Q: The target is a DUF2185 domain-containing protein from Cyanophyceae, or possibly one domain of it: MSDWLFDDPPNVAVITTLQVIEGKPILYVSHDEEDGVWQFHTNETFRDSDAKVVSLRRIVELDPSVTQLANLPLGWIAVRSGLGEIWQTFKRSK

The starting binder is a nanobody, with both chains numbered sequentially: QVQLVESGGGMVQPGGSLRLSCAASGFTFSDRDMSWVRRAPGKGPEWVSTISGHGDLTSYADSVKGRFTISRDNAKNTLYLQMNSLKPEDTALYYCATVTREGFRADMHWGQGTQVTVSS

Co-folded model of the target and the binder:
Amino acid sequence: MSDWLFDDPPNVAVITTLQVIEGKPILYVSHDEEDGVWQFHTNETFRDSDAKVVSLRRIVELDPSVTQLANLPLGWIAVRSGLGEIWQTFKRSK
Amino acid sequence: QVQLVESGGGMVQPGGSLRLSCAASGFTFSDRDMSWVRRAPGKGPEWVSTISGHGDLTSYADSVKGRFTISRDNAKNTLYLQMNSLKPEDTALYYCATVTREGFRADMHWGQGTQVTVSS
Repeated sequence: MSDWLFDDPPNVAVITTLQVIEGKPILYVSHDEEDGVWQFHTNETFRDSDAKVVSLRRIVELDPSVTQLANLPLGWIAVRSGLGEIWQTFKRSK
Repeated sequence: QVQLVESGGGMVQPGGSLRLSCAASGFTFSDRDMSWVRRAPGKGPEWVSTISGHGDLTSYADSVKGRFTISRDNAKNTLYLQMNSLKPEDTALYYCATVTREGFRADMHWGQGTQVTVSS
């Protein structure tokens, strides 16, 4: 039995990067209004070849602190300055 | 730019098999991970499987492991999904997908999808 905090099911498709998969901290999270997709990034640029699609469960397993953002509304982002730091949330502007 | 066209869907009975194809253009196919996602009516896109650019790393959702096989032919810019032992729960619109960088974020691209219907 697991306590799943997101409204999205664990197997929903989400976007991340190779750097996150390889262990760099997640520092930027978005919950996109356009398609409802979650994205999980570092604070670094990346190449097209580094972009990855995984399950949301995979992200939560890599970094359980993202569950603090389970209620992040559509159209919002969350950023932090480092692993273990507090998330700051903002509505994404155009 | 990115164009993805899925095909190979259809109606099958439980226990049946289908092979889906996805023709890709507008990007360097061999450099990019490719994924299958599926969408049942009223639901968001469920991740099914991902294959690395060179085809050497694959992953699958638990619900399809052992039944589905993702593969690619980089010479033909084509992604495949072999689906065996199909169940009614596999009924969905199946999309092939890739992501591109857009600034400091990414955009997910998928095609029109191909319908798979599993029923008696």

How does it sit?

A: Every structure and verdict here reflects how a prediction model sees the interface, and none is a laboratory measurement. The binder's framework residues Pro45 and Trp47 pair backbones with target Ala13 and Asn11. In CDR3, Val99 rests against target Ile15 and Ala51, while Arg101 holds target Phe46 and Asp48. Salt bridges join binder Asp33 to target Lys52, and binder Arg105 to target Asp32.

Q: What happens to the binder with arginine in place of Ser35 and alanine in place of Asp107?

A: The mutant is predicted to be very damaging. In CDR1, Ser35 only grazes target Val53, whereas arginine presses against Lys52 and Val53, possibly crowding that strand. In CDR3, alanine gives up a faint contact with target Ile15. Either substitution could be responsible.

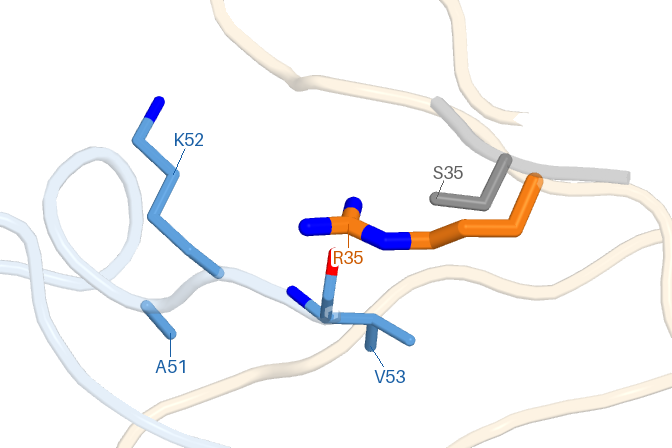
Arginine (orange) in place of binder Ser35 (gray), with target Ala51, Lys52 and Val53 (blue). Throughout, dashed lines are the polar contacts of just the one model drawn; some don't hold up in repeat predictions, and the text doesn't count them.

Q: And glutamine in place of Asp33, with asparagine in place of Arg105?

A: That comes out behind the starting design. Gln33 still lies against target Lys52, and Asn105 reaches target Ser30 and Gln39, but both salt bridges disappear, along with packing against target Tyr28 and Arg92. The neutral amides apparently cannot make up the difference.

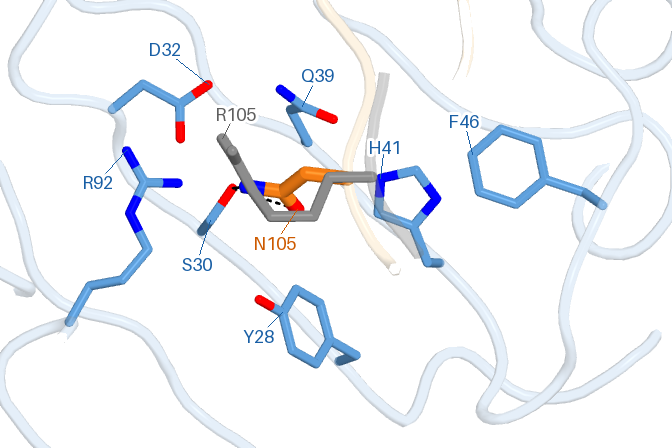
Asparagine in place of binder Arg105, with target residues including Ser30, Asp32 and Gln39.

Q: What about glutamate in place of Asp31 and arginine in place of Ala106?

A: The modelled interface deteriorates sharply. Position 31, in CDR1, skims target Ser49 either way. Arg106 keeps the backbone hydrogen bond to target Gln39 but trades target Ile15 for Phe46, which binder Arg101 releases. The long side chain may displace Arg101, at a cost that new salt bridges elsewhere do not repay.

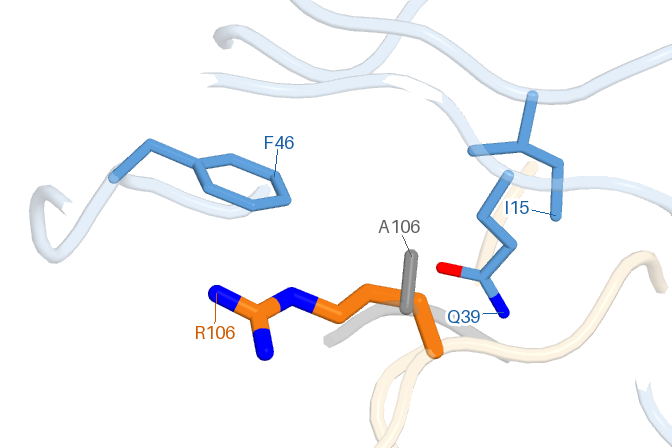
Arginine in place of binder Ala106, with target Ile15, Gln39 and Phe46.

Q: Leucine in place of Val99 and serine in place of Thr100?

A: This is a predicted gain, and the mutant becomes the working design. Leucine keeps target Ile15 and Ala51 and extends to Lys52 and Val53. Position 100 stays marginal to target Asp48, which binder Arg32 now leaves. Fuller hydrophobic packing is the likely reason, though leucine is not tested alone.

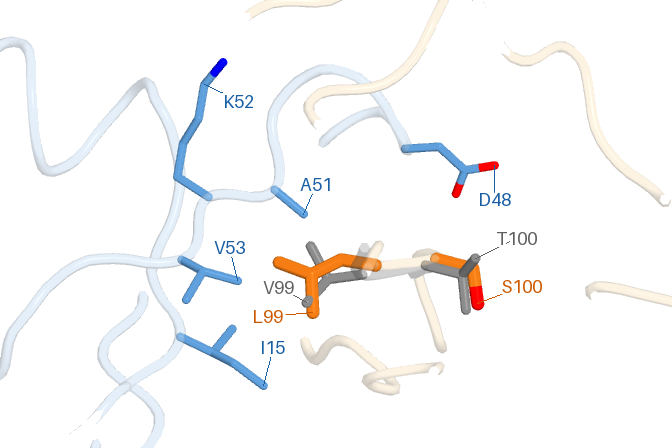
Leucine and serine in place of binder Val99 and Thr100, with target Ile15, Asp48 and Ala51 to Val53.

Q: Phenylalanine in place of Leu99 and tyrosine in place of Ser100?

A: The pair scores far below the working design. The model cannot place the binder reliably, so there are no new contacts to read. Rigid rings may be too bulky where leucine fits between target Ile15 and Val53, or where serine passes target Asp48.

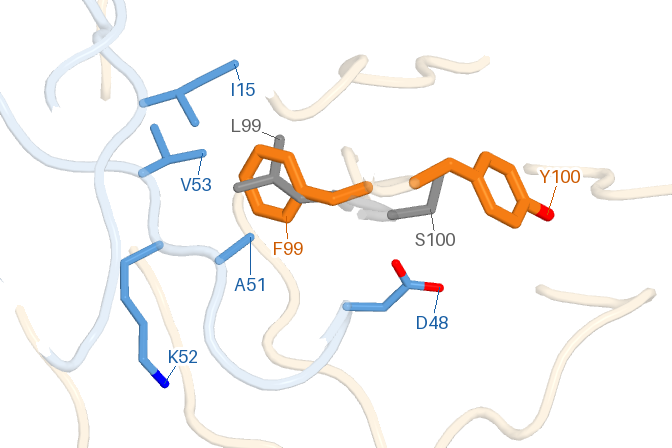
Phenylalanine and tyrosine in place of binder Leu99 and Ser100, with target Ile15, Asp48 and Ala51 to Val53.

Q: How about leucine in place of Asp33 and arginine in place of Phe104?

A: The modelled interface improves, and both join the working design. Leu33 gives up the salt bridge to target Lys52 but still lies along it and adds hydrophobic contact with target Leu18. In CDR3, Phe104's backbone hydrogen bond to target His41 gives way to an arginine that leans on target Tyr28 and bonds to the Thr42 backbone. The credit cannot be divided.

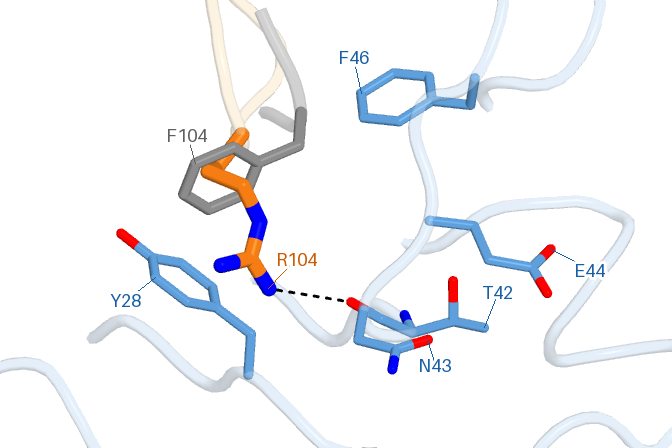
Arginine in place of binder Phe104, with target residues including Tyr28 and Thr42.

Q: Lysine in place of Asp31 and arginine in place of Gly53?

A: That is a predicted loss. Lys31 brushes target Ser49, as aspartate does, and Arg53 in CDR2 just reaches the same residue, where glycine has no lasting contact. Binder Arg104 even gains a hydrogen bond to target Asn43, so the contacts do not explain the result.

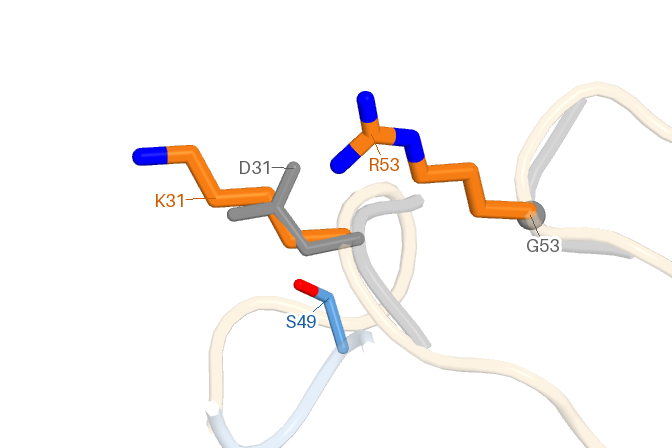
Lysine and arginine in place of binder Asp31 and Gly53, with target Ser49.

Q: What does tyrosine in place of Arg104 do?

A: It comes out behind in the prediction. The ring settles against target Glu44, abandoning Tyr28 and the Thr42 backbone. This suggests that arginine's reach and hydrogen bond donors suit the site better than an aromatic ring.

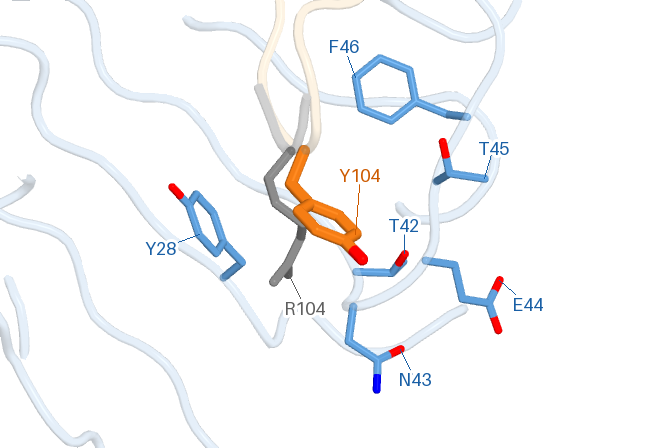
Tyrosine in place of binder Arg104, with target residues including Tyr28, Thr42 and Glu44.

Q: Lysine in place of Asp31, now with threonine in place of Glu102?

A: This mutant scores below the working design. Position 31 still only skims target Ser49, and position 102 in CDR3 has no stable partner either way. The effect may be indirect: binder Arg105 slips off target Gln39, while binder Arg104 gains a bond to target Asn43.

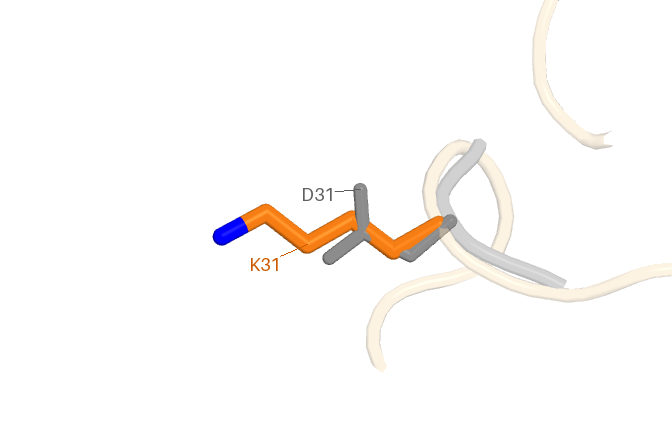
Lysine in place of binder Asp31, with no target residue near enough to show.

Q: Lysine in place of Ser100 and histidine in place of Arg101?

A: The predicted loss is large, and no dependable binding arrangement emerges. Arg101 normally lies against target Phe46 and hydrogen bonds to its backbone. Histidine is probably too short to do both, although the lysine near target Asp48 may also interfere.

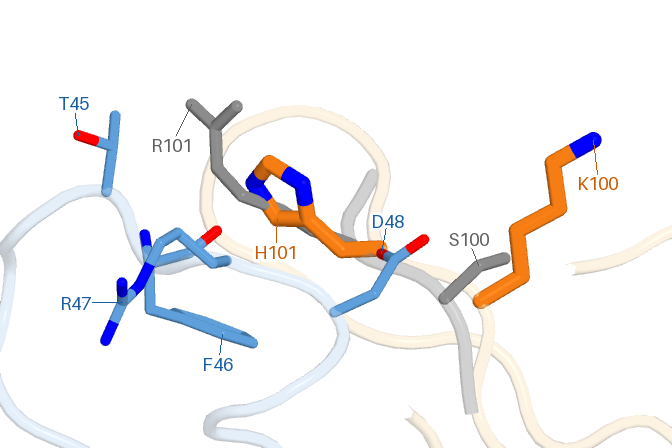
Lysine and histidine in place of binder Ser100 and Arg101, with target Thr45 to Asp48.

Q: Arginine in place of Ser35 together with lysine in place of Arg105?

A: These are predicted to be severely damaging, leaving the binder's placement uncertain. Ser35 now sits against target Val53, while Arg105 contacts target Tyr28, Gln39 and Arg92 and pairs with Asp32. Lysine keeps the charge but lacks arginine's flat, branched tip. Since Arg35 appears in an earlier large loss, lysine cannot be singled out.

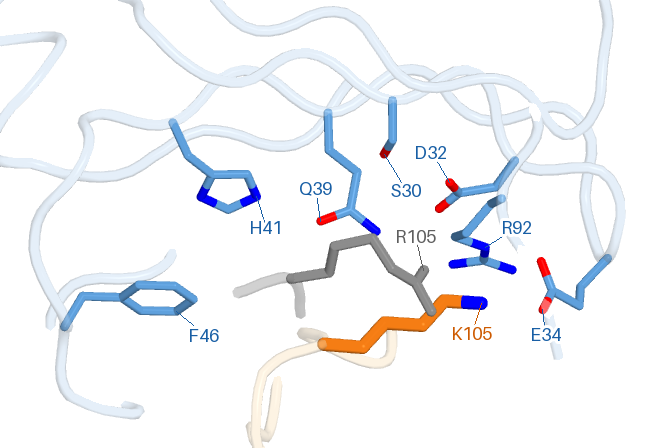
Lysine in place of binder Arg105, overlaid on the earlier design's pose, with target residues including Asp32, Gln39 and Arg92.

Q: And arginine in place of Gly53 by itself?

A: It is predicted to be tolerated, with no real change, so glycine stays. Arginine adds only a glancing contact with target Ser49. That points to Lys31 as the likelier cause of the loss when the two are combined.

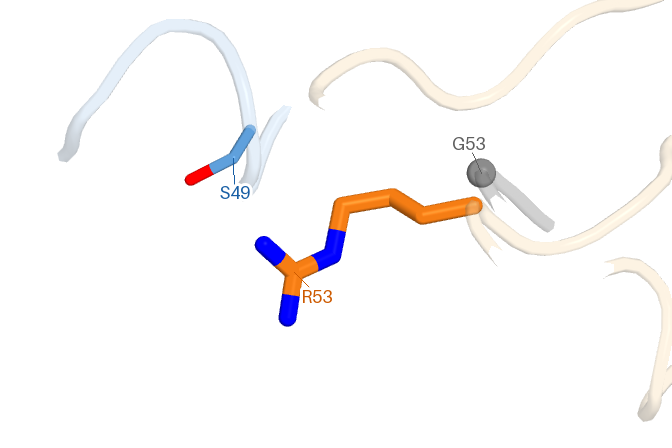
Arginine in place of binder Gly53, with target Ser49.

Q: Glycine in place of Asp56?

A: The mutant scores about level with the working design and is not carried forward. Neither residue at this CDR2 position engages the target consistently, which probably explains the indifference.

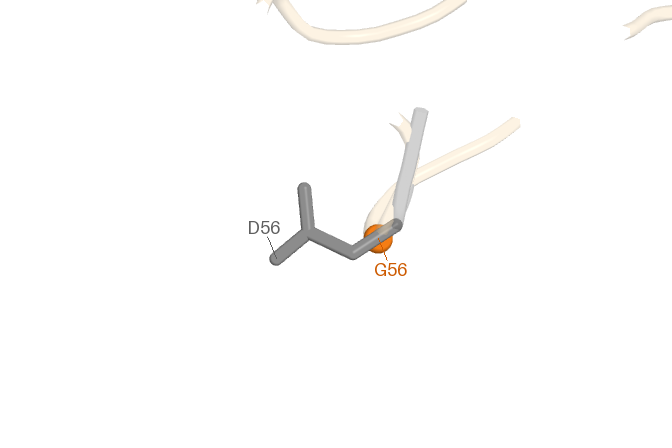
Glycine in place of binder Asp56, with no target residue near enough to show.

Q: What about arginine in place of Gly103 and tyrosine in place of Arg105?

A: They come out far behind, and the model settles on no trustworthy complex. Tyrosine cannot reproduce Arg105's salt bridge to target Asp32. Gly103 only grazes target Phe46, but its flexibility may help CDR3 turn, so either change could hurt.

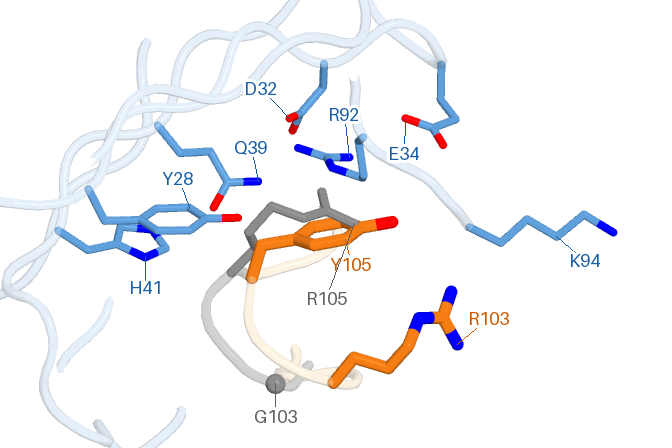
Arginine and tyrosine in place of binder Gly103 and Arg105, with target residues including Tyr28, Asp32 and Arg92.

Q: Isoleucine in place of Thr50?

A: The modelled interface deteriorates greatly. This CDR2 threonine rests on target Lys52 and hydrogen bonds to the Val53 backbone. Isoleucine, lacking a hydroxyl, hardly meets either, and binder Leu33 loses target Leu18. The small polar side chain seems to anchor this whole patch.

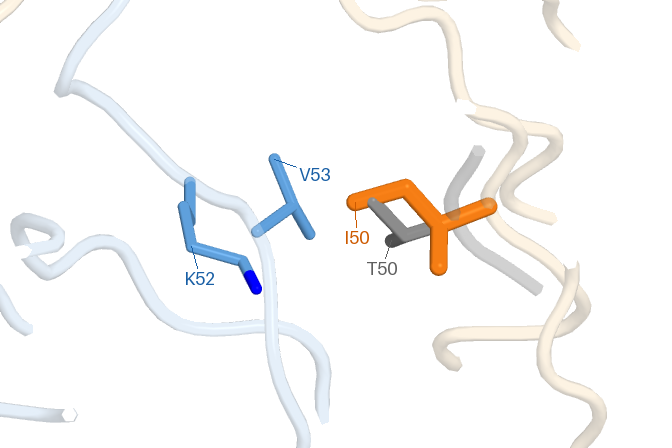
Isoleucine in place of binder Thr50, with target Lys52 and Val53.

Q: Arginine in place of Asp107?

A: This is predicted to be advantageous and enters the working design. Neither side chain has a persistent target partner, so contacts offer no explanation. The charge reversal might suit a target that is acidic overall, or influence the shape of CDR3.

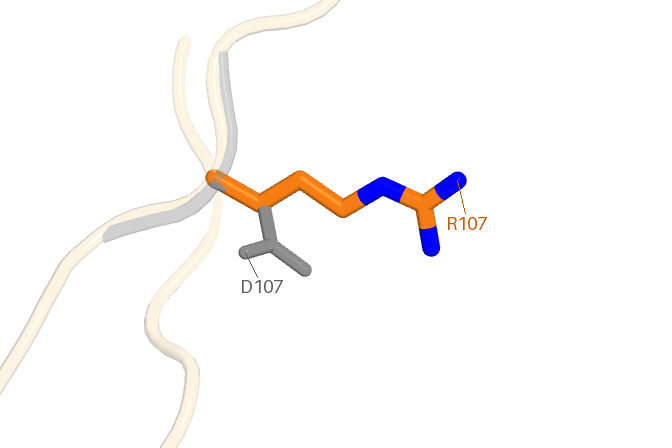
Arginine in place of binder Asp107, with no target residue near enough to show.

Q: Arginine in place of Ser100 and glycine in place of Arg104?

A: A large predicted loss follows. Arg100 engages target Asp48 no more than serine does. Gly104 surrenders target Tyr28 and Thr42 and merely brushes His41 and Phe46. Removing that side chain plausibly loosens the loop, though bulk at position 100 may contribute.

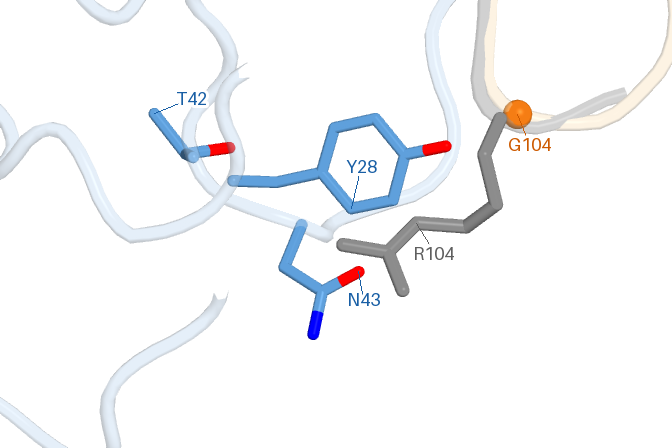
Glycine in place of binder Arg104, with target Tyr28, Thr42 and Asn43.

Q: Glutamine in place of Arg101 and serine in place of Gly103?

A: The mutant scores far below the working design. Glutamine retains contact with target Phe46 and Asp48 but lacks arginine's hydrogen bonds to target Thr45 and the Phe46 backbone. Ser103 loses glycine's faint touch on Phe46, and binder Arg104 switches its bond from target Thr42 to Asn43. Lost bonds and a shifted loop may both matter.

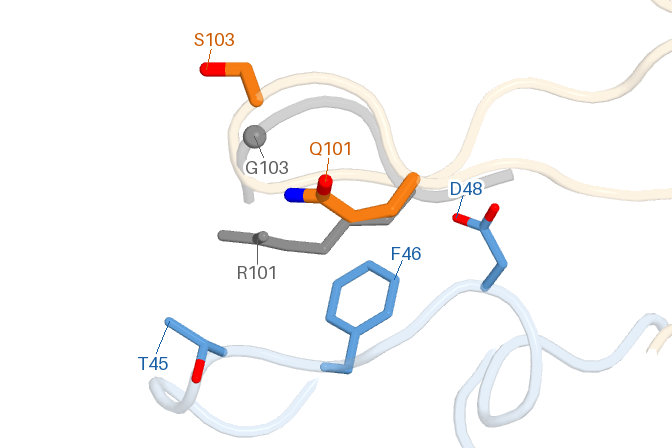
Glutamine and serine in place of binder Arg101 and Gly103, with target Thr45, Phe46 and Asp48.

Q: Histidine in place of Asp31 and glutamine in place of Ser35?

A: They fall far behind in the prediction. His31 remains peripheral, by target Ser49. Gln35 adds a hydrogen bond to the target's Val53 backbone, yet binder Leu33 and Val37 lose target Leu18 and Ala13, and binder Trp47 loses its backbone bond to target Asn11. The longer side chain may wedge the surfaces apart.

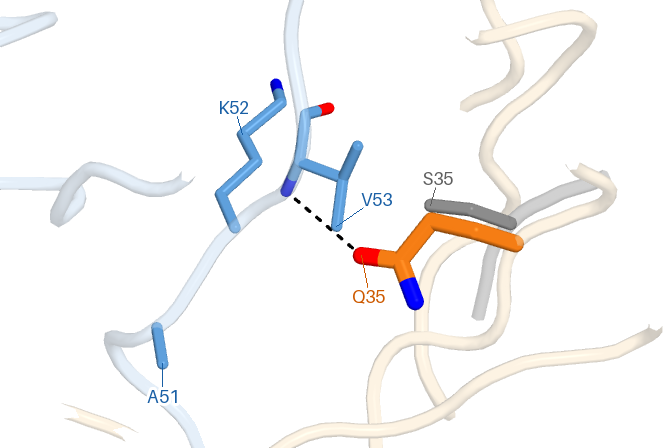
Glutamine in place of binder Ser35, with target Ala51, Lys52 and Val53.

Q: Which design comes out best overall?

A: The working design, with this sequence: QVQLVESGGGMVQPGGSLRLSCAASGFTFSDRLMSWVRRAPGKGPEWVSTISGHGDLTSYADSVKGRFTISRDNAKNTLYLQMNSLKPEDTALYYCATLSREGRRARMHWGQGTQVTVSS

It carries Leu33, Leu99, Ser100, Arg104 and Arg107, scores far above the start and has a confidently predicted interface.

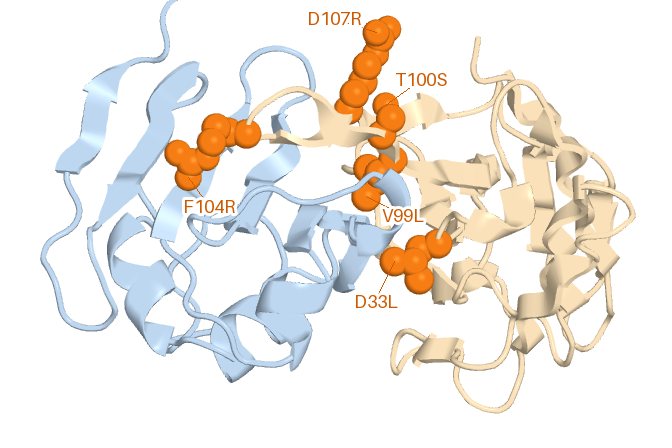
The whole final complex, with the target pale blue, the binder pale orange and the substituted side chains as orange spheres.

Q: What does this target want from a binder?

A: The predictions favor a close fit along target Lys52 and Val53: leucines at binder positions 33 and 99, a hydroxyl at Thr50 and a small Ser35, with the framework paired to target Asn11 and Ala13. In CDR3 they favor arginines, with Arg101 at target Thr45 and Phe46, Arg104 at target Tyr28 and Thr42, and Arg105 at target Asp32. Binder Arg107 helps without a steady contact.

They argue against isoleucine at binder position 50 and tyrosine at 104. On the weaker evidence of paired substitutions, they also discourage lysine at 31, an aromatic ring at 99, replacing Gly103, and bulky side chains at 35, 100 or 106.